The starting design was a nanobody modelled against an F420-non-reducing hydrogenase iron-sulfur subunit D domain-containing protein.

Target: MYEPKIIGYLCTYCSYPGADLAGTSRIKYPPNVNIIRVLCSGRVSPELILRTFREGADGVLVGGCHFGDCHFINGNHRTAKRIPILKKILEYAGIEPQRLRLEWISASEGERFAEVVKEFTETIQGLPPIREVLR

Starting nanobody: EVQLVESGGGLVQAGGSLRLSCAASGRTSSIETMGWFRQAPGKERTFVARIIWSSGSTYYADSVKGRFTISRDNAKNTVYLQMNSLKPEDTAIYYCAAIAKLNPYSHKPYWGQGTQVTVSS

This is the structural model for those sequences.
Amino acid sequence: MYEPKIIGYLCTYCSYPGADLAGTSRIKYPPNVNIIRVLCSGRVSPELILRTFREGADGVLVGGCHFGDCHFINGNHRTAKRIPILKKILEYAGIEPQRLRLEWISASEGERFAEVVKEFTETIQGLPPIREVLR
Amino acid sequence: EVQLVESGGGLVQAGGSLRLSCAASGRTSSIETMGWFRQAPGKERTFVARIIWSSGSTYYADSVKGRFTISRDNAKNTVYLQMNSLKPEDTAIYYCAAIAKLNPYSHKPYWGQGTQVTVSS
Repeated sequence: MYEPKIIGYLCTYCSYPGADLAGTSRIKYPPNVNIIRVLCSGRVSPELILRTFREGADGVLVGGCHFGDCHFINGNHRTAKRIPILKKILEYAGIEPQRLRLEWISASEGERFAEVVKEFTETIQGLPPIREVLR
Repeated sequence: EVQLVESGGGLVQAGGSLRLSCAASGRTSSIETMGWFRQAPGKERTFVARIIWSSGSTYYADSVKGRFTISRDNAKNTVYLQMNSLKPEDTAIYYCAAIAKLNPYSHKPYWGQGTQVTVSS
């Protein structure tokens, strides 16, 4: 199977520390994942996600805080409403919606982060490389 | 859960044709994309073709364009791969794949067991 390029937009308060915990606990997250820290998952715009795919990402993972834990009050609720709509926009734009995943990951969930990345990698491997889709 | 069963593989001479079928059962309403991959002896599994279930939009690897056609039968929850002008290089195990919705935010892949296609010169 080809190795997907995954970009992870992770909330600085929850999911980013969880991914960092996986690294310091010697739970390797795959080298095919590049993590970008964001202040809140609610700040990850549709335009940013679309650009990320057009620049060659095979998958985009958005990591946010569990409901009730969001530092910016409504950021995770906003993200929860946007992702299904964005998946439909991706389909219209010729990008398989399965390439976008949202997860709620706390700072203490390093093992869960690694499992999510593995599962997402396997999902993307059931699709063609993005560069073949977006020529 | 989704189960996929391939059929239609076999031995064929170069220049010949075969039609593969992949029947989906279980939670088939959750399927959003189906497709075919193949694995030649000693090689990695590679993409062949996929169809987006809702739109019927198709996509093909360069190596099979113009020779292979992916199609679907919604009533039977079945996807087909019509393989024409077969070459010895097409010899592989052909795997059916489905990507199914798990929740509004995530998906899960399902794979069939594979069907052997052998193209003799």

Numbering is sequential along each chain, not an antibody scheme. Nothing was measured in a lab: both the structures and the outcomes were computed.

The binder's CDR3 reached from the target's helix at Ala80 to Pro84, across the strand at Arg101 and Leu102, to the helix at Glu122 to Gly126. CDR1 touched target Gln98, and CDR2 met target Glu91, Glu96 and Pro128 to Val133. The framework covered the target's Met1 and Gly126 to Pro128. This design was the initial parent sequence, meaning the best so far, against which each trial was compared.

With P109Y, the predicted association deteriorated sharply. The binder's Pro109, in CDR3, had rested against target Glu122 and Thr123, and the variant had no reliable pose. An aromatic ring may be too bulky against that helix.

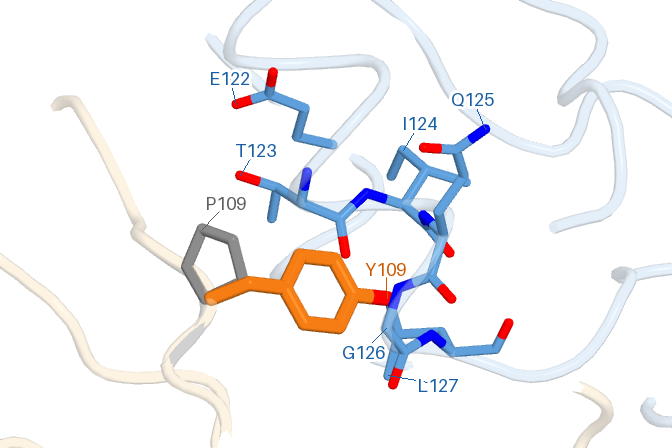
P109Y overlaid on the earlier pose near target Glu122, Thr123 and Gly126, with the old side chain gray, the new one orange and target residues blue. In every panel, a dashed line is a polar contact in that particular model; the text goes by what most predictions agree on, which may be fewer bonds.

The H107K/P109N variant showed greatly reduced predicted binding. Binder His107 had touched target Lys87 and Gln98, with its backbone hydrogen-bonded to Thr123. The model could not place this variant convincingly. A positive charge near Lys87 or a polar amide at 109 could be responsible, but the swaps were not separated.

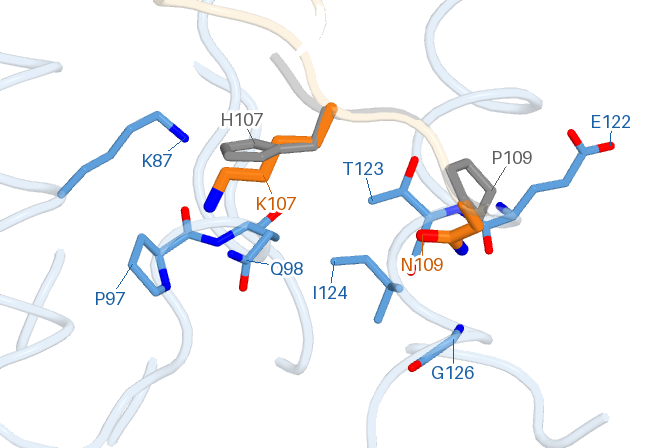
H107K/P109N overlaid on the earlier pose near target Lys87, Gln98, Glu122 and Thr123.

Taken on its own, R50I appeared to strongly disfavor binding in the model. The binder's Arg50, in CDR2, had formed a salt bridge with target Glu96 and lain against Pro128. Isoleucine cannot pair with a carboxylate, which may explain why no dependable pose emerged.

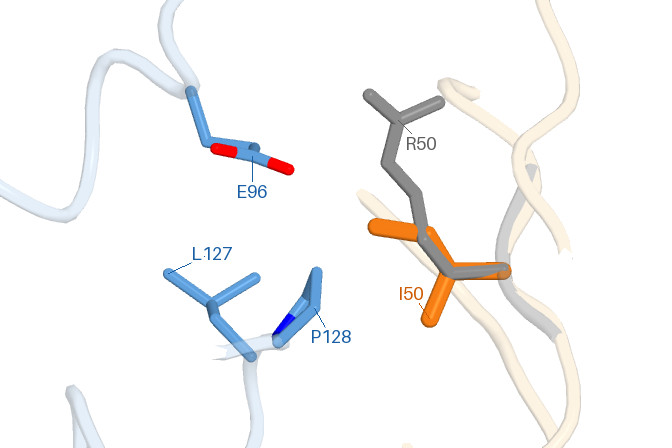
R50I overlaid on the earlier pose near target Glu96, Leu127 and Pro128.

The model suggested that I52R left affinity about where it was. In CDR2, Ile52 had only grazed target Glu91. Arginine hydrogen-bonded to the target's Gly94 backbone, while binder Phe37 lost contact with Met1. The new bond brought no net benefit, and the parent sequence stood.

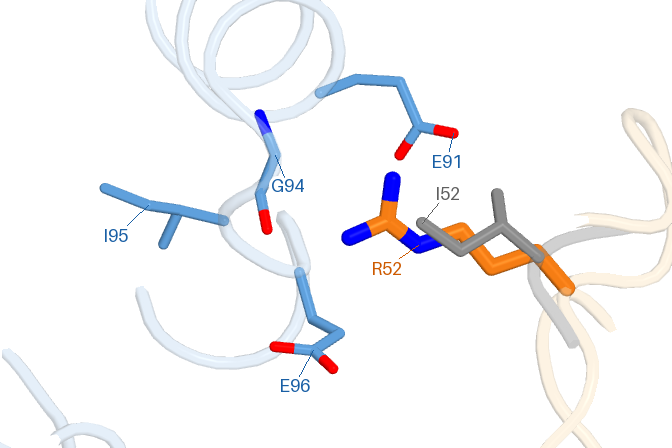
I52R beside target Glu91, Gly94 and Glu96.

P109V was predicted to be a far better binder than the parent sequence. Valine touched the same target residues as proline, Glu122 and Thr123, and binder Arg50 added packing against Glu96. That hardly explains so large a gain, though valine may have fitted the helix better or freed the loop from proline's backbone constraint. The swap was carried forward.

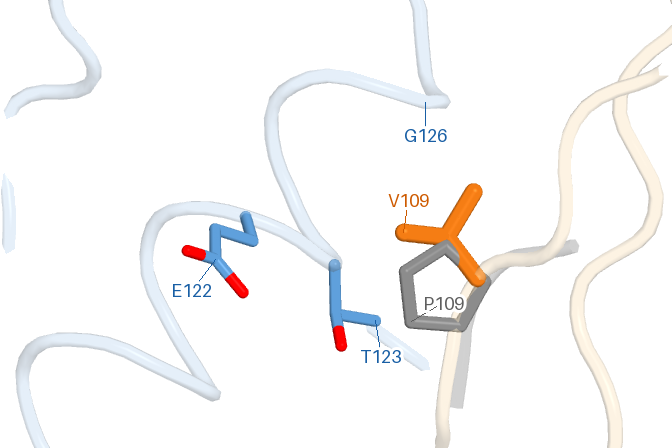
P109V beside target Glu122, Thr123 and Gly126.

By the model's reckoning, the S29D variant was about as good a binder as the parent sequence. Neither serine nor aspartate at this CDR1 position made lasting contact with the target, so the charge presumably had nothing to act on. It was not adopted from this trial.

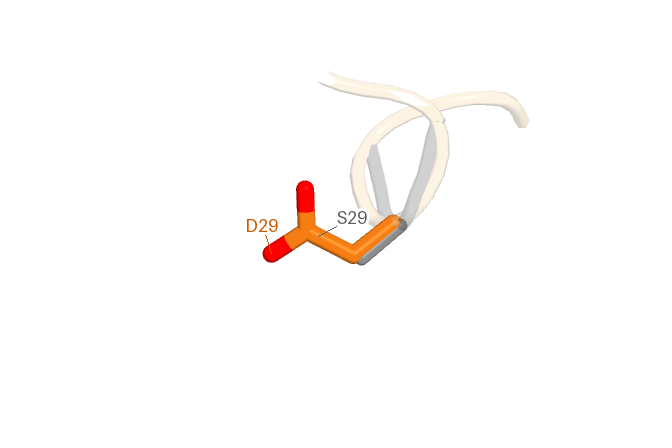
S29D, with no target residue close enough to draw.

With T33S, the modelled association deteriorated badly. In the parent sequence, CDR1's Thr33 hydrogen-bonded to target Gln98, whereas serine held no stable contact. Binder Arg50 picked up Leu127, but Phe37 lost Met1, and Tyr59 lost both Pro128 and its bond to the Glu132 backbone. Serine keeps the hydroxyl, so threonine's methyl probably helped seat this region.

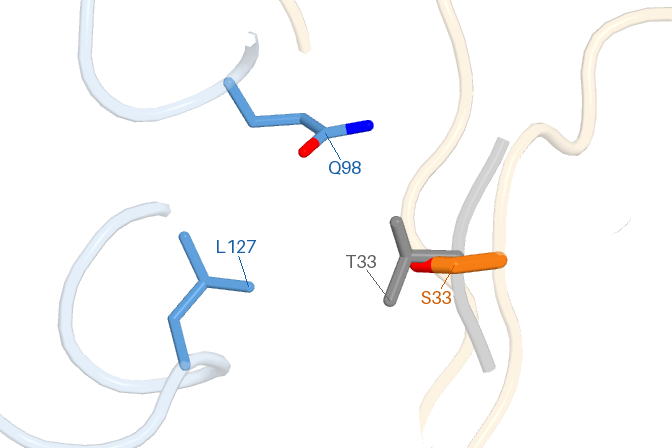
T33S beside target Gln98 and Leu127.

The H107S variant showed improved predicted binding and became the parent sequence. Serine kept histidine's contact with target Gln98 and the backbone hydrogen bond to Thr123. Binder Glu32 gained packing on Gln98, while Arg50 gave up its extra packing on Glu96. The ring was evidently dispensable, and a smaller residue may have let CDR3 settle more comfortably.

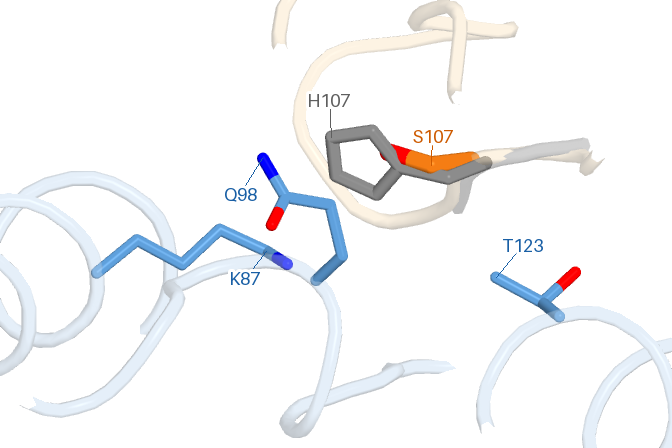
H107S beside target Lys87, Gln98 and Thr123.

Taken on its own, Y105L appeared to strongly disfavor predicted binding. The binder's Tyr105, in CDR3, had lain against target Ala80, Ile83, Pro84 and Leu102, hydrogen-bonding to the Ala80 backbone and pairing backbone to backbone with Leu102. Leucine touched only Leu102 and Trp104, and both bonds were gone, although Arg50 regained its Glu96 packing. Leucine probably lacked the reach, as well as the hydroxyl, to bridge strand and helix.

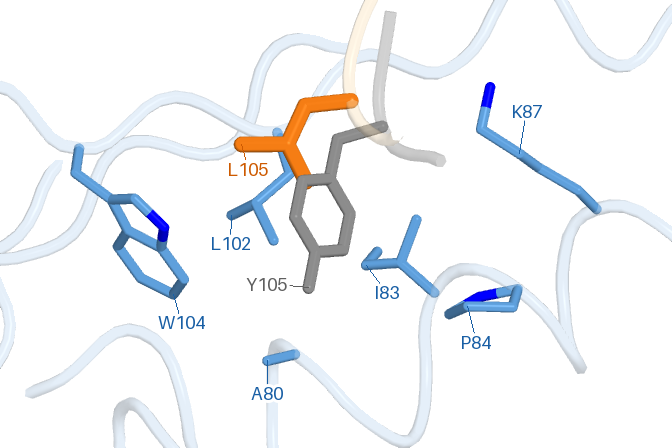
Y105L beside target Ala80, Ile83, Pro84, Leu102 and Trp104.

The model suggested that S29D/T33I left affinity higher than before, and both swaps entered the parent sequence. Binder position 29 still made no lasting contact. Thr33, by then only brushing target Gln98 and Leu127, became an isoleucine nestled against Glu96 and Gln98. Since S29D alone had been neutral earlier, T33I was the likelier cause, plausibly by covering the carbon portions of those polar side chains.

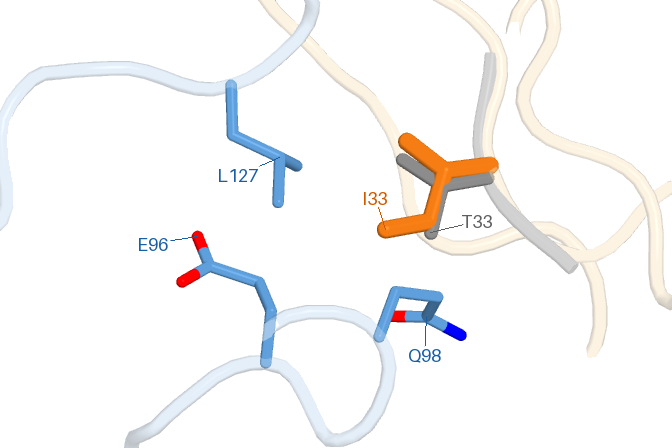
T33I beside target Glu96, Gln98 and Leu127.

V109L was predicted to be on par with the parent sequence, so valine stayed. Leucine kept target Glu122 and Thr123 and also reached Gly126. Meanwhile, binder Phe37 lost Gln125 and Leu127, and Tyr105 lost its bond to Ala80. The extra reach may have been offset by a small shift in the binder's seating.

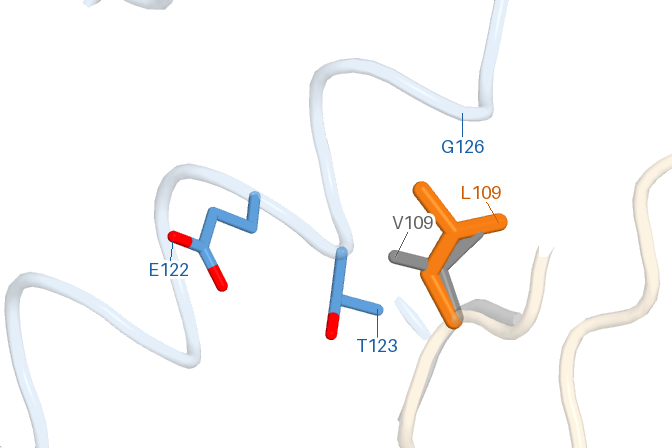
V109L beside target Glu122, Thr123 and Gly126.

By the model's reckoning, the R50S variant was a much weaker binder than the parent sequence. The salt bridge to target Glu96 disappeared, serine found no regular partner, and binder Phe37 lost Met1. With both a hydrophobic and a small polar replacement faring badly, arginine's charge and length looked important.

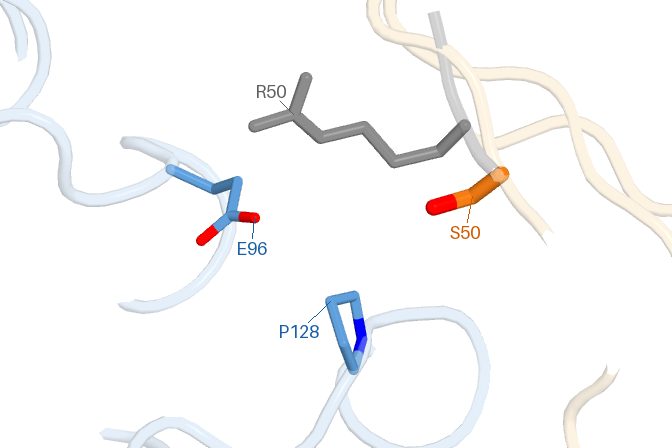
R50S beside target Glu96 and Pro128.

With Y59M, the predicted association seemed to hold, and the parent sequence stayed. CDR2's Tyr59 had touched target Pro128, Glu132 and Val133 and hydrogen-bonded to the Glu132 backbone. Methionine kept only Pro128 and Val133, and binder Phe37 lost Gln125. Covering those two nonpolar residues was apparently enough.

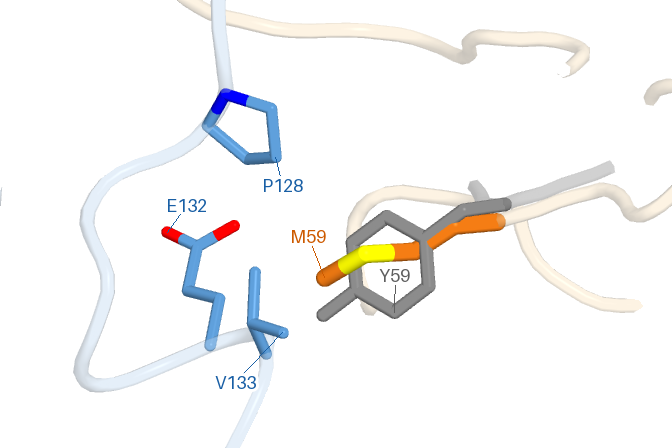
Y59M beside target Pro128, Glu132 and Val133.

The S106N variant showed essentially unchanged predicted binding and was not kept. CDR3's Ser106 had leaned on target Arg101, and asparagine added a hydrogen bond to that contact. Such bonds often gain little because they replace bonds to water.

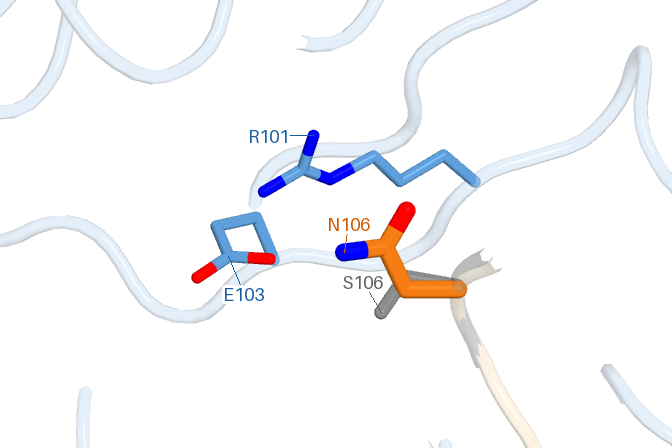
S106N beside target Arg101 and Glu103.

Taken together, I99V/Y105V appeared to strongly disfavor binding in the model. Shortening CDR3's Ile99 kept target Gln98 but lost Leu127. Valine at 105 touched only Leu102, with neither of tyrosine's hydrogen bonds. In the framework, Glu44 lost its bond to the target's Met1 backbone, and Asp62 lost a salt bridge that the parent sequence made with Arg135. Losing tyrosine was a plausible cause, but the two swaps could not be disentangled.

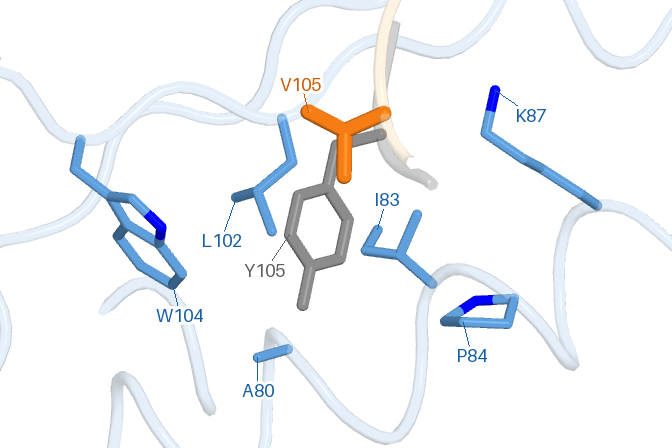
Y105V beside target Ala80, Ile83, Pro84 and Leu102.

The model suggested that Y105L, retried on the parent sequence now carrying S29D/T33I, left affinity lower than before. This time leucine touched target Ile83 and Leu102 and kept the backbone pairing with Leu102, which may explain the milder drop. It still missed Pro84 and Ala80, including the hydrogen bond, so tyrosine stayed.

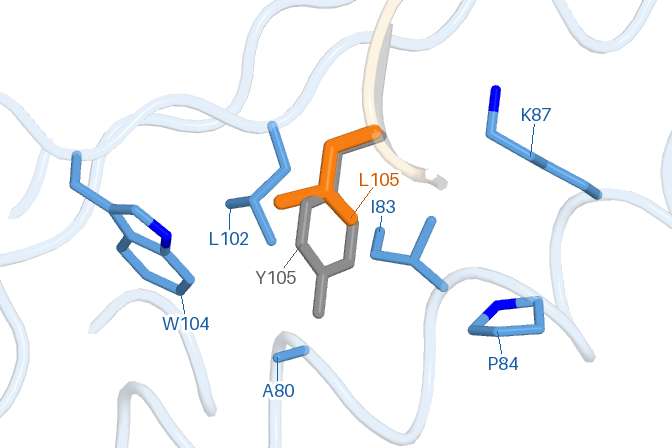
Y105L beside target Ala80, Ile83, Pro84 and Leu102.

The best design overall was S29D/T33I/H107S/P109V, predicted to bind far better than the start, with a confidently modelled interface.

Final nanobody: EVQLVESGGGLVQAGGSLRLSCAASGRTDSIEIMGWFRQAPGKERTFVARIIWSSGSTYYADSVKGRFTISRDNAKNTVYLQMNSLKPEDTAIYYCAAIAKLNPYSSKVYWGQGTQVTVSS

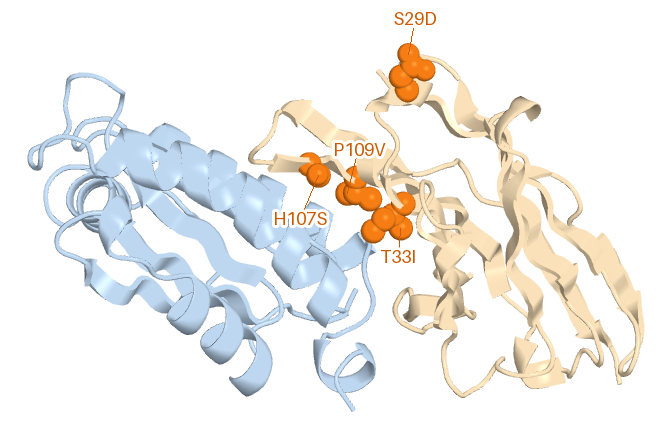
The final complex, with the target pale blue, the binder pale orange and the side chains that differ from the start as orange spheres.

For this target, the predictions favor two anchors on the binder: Arg50 paired with target Glu96, and Tyr105 spanning from Leu102 to the helix at Ala80. Around them, they favor isoleucine at 33 against Glu96 and Gln98, a small serine at 107, and valine or leucine at 109 against Glu122 and Thr123. Binder position 59 can cover Pro128 and Val133 with tyrosine or methionine. Position 29 tolerated a charge, and extra hydrogen bonds from 52 or 106 brought no predicted gain.

The predictions argue against removing the arginine at 50, putting a smaller aliphatic residue at 105, trimming 33 to serine, or placing tyrosine at 109. H107K/P109N and I99V/Y105V were also unfavorable, though only the pairs were tested.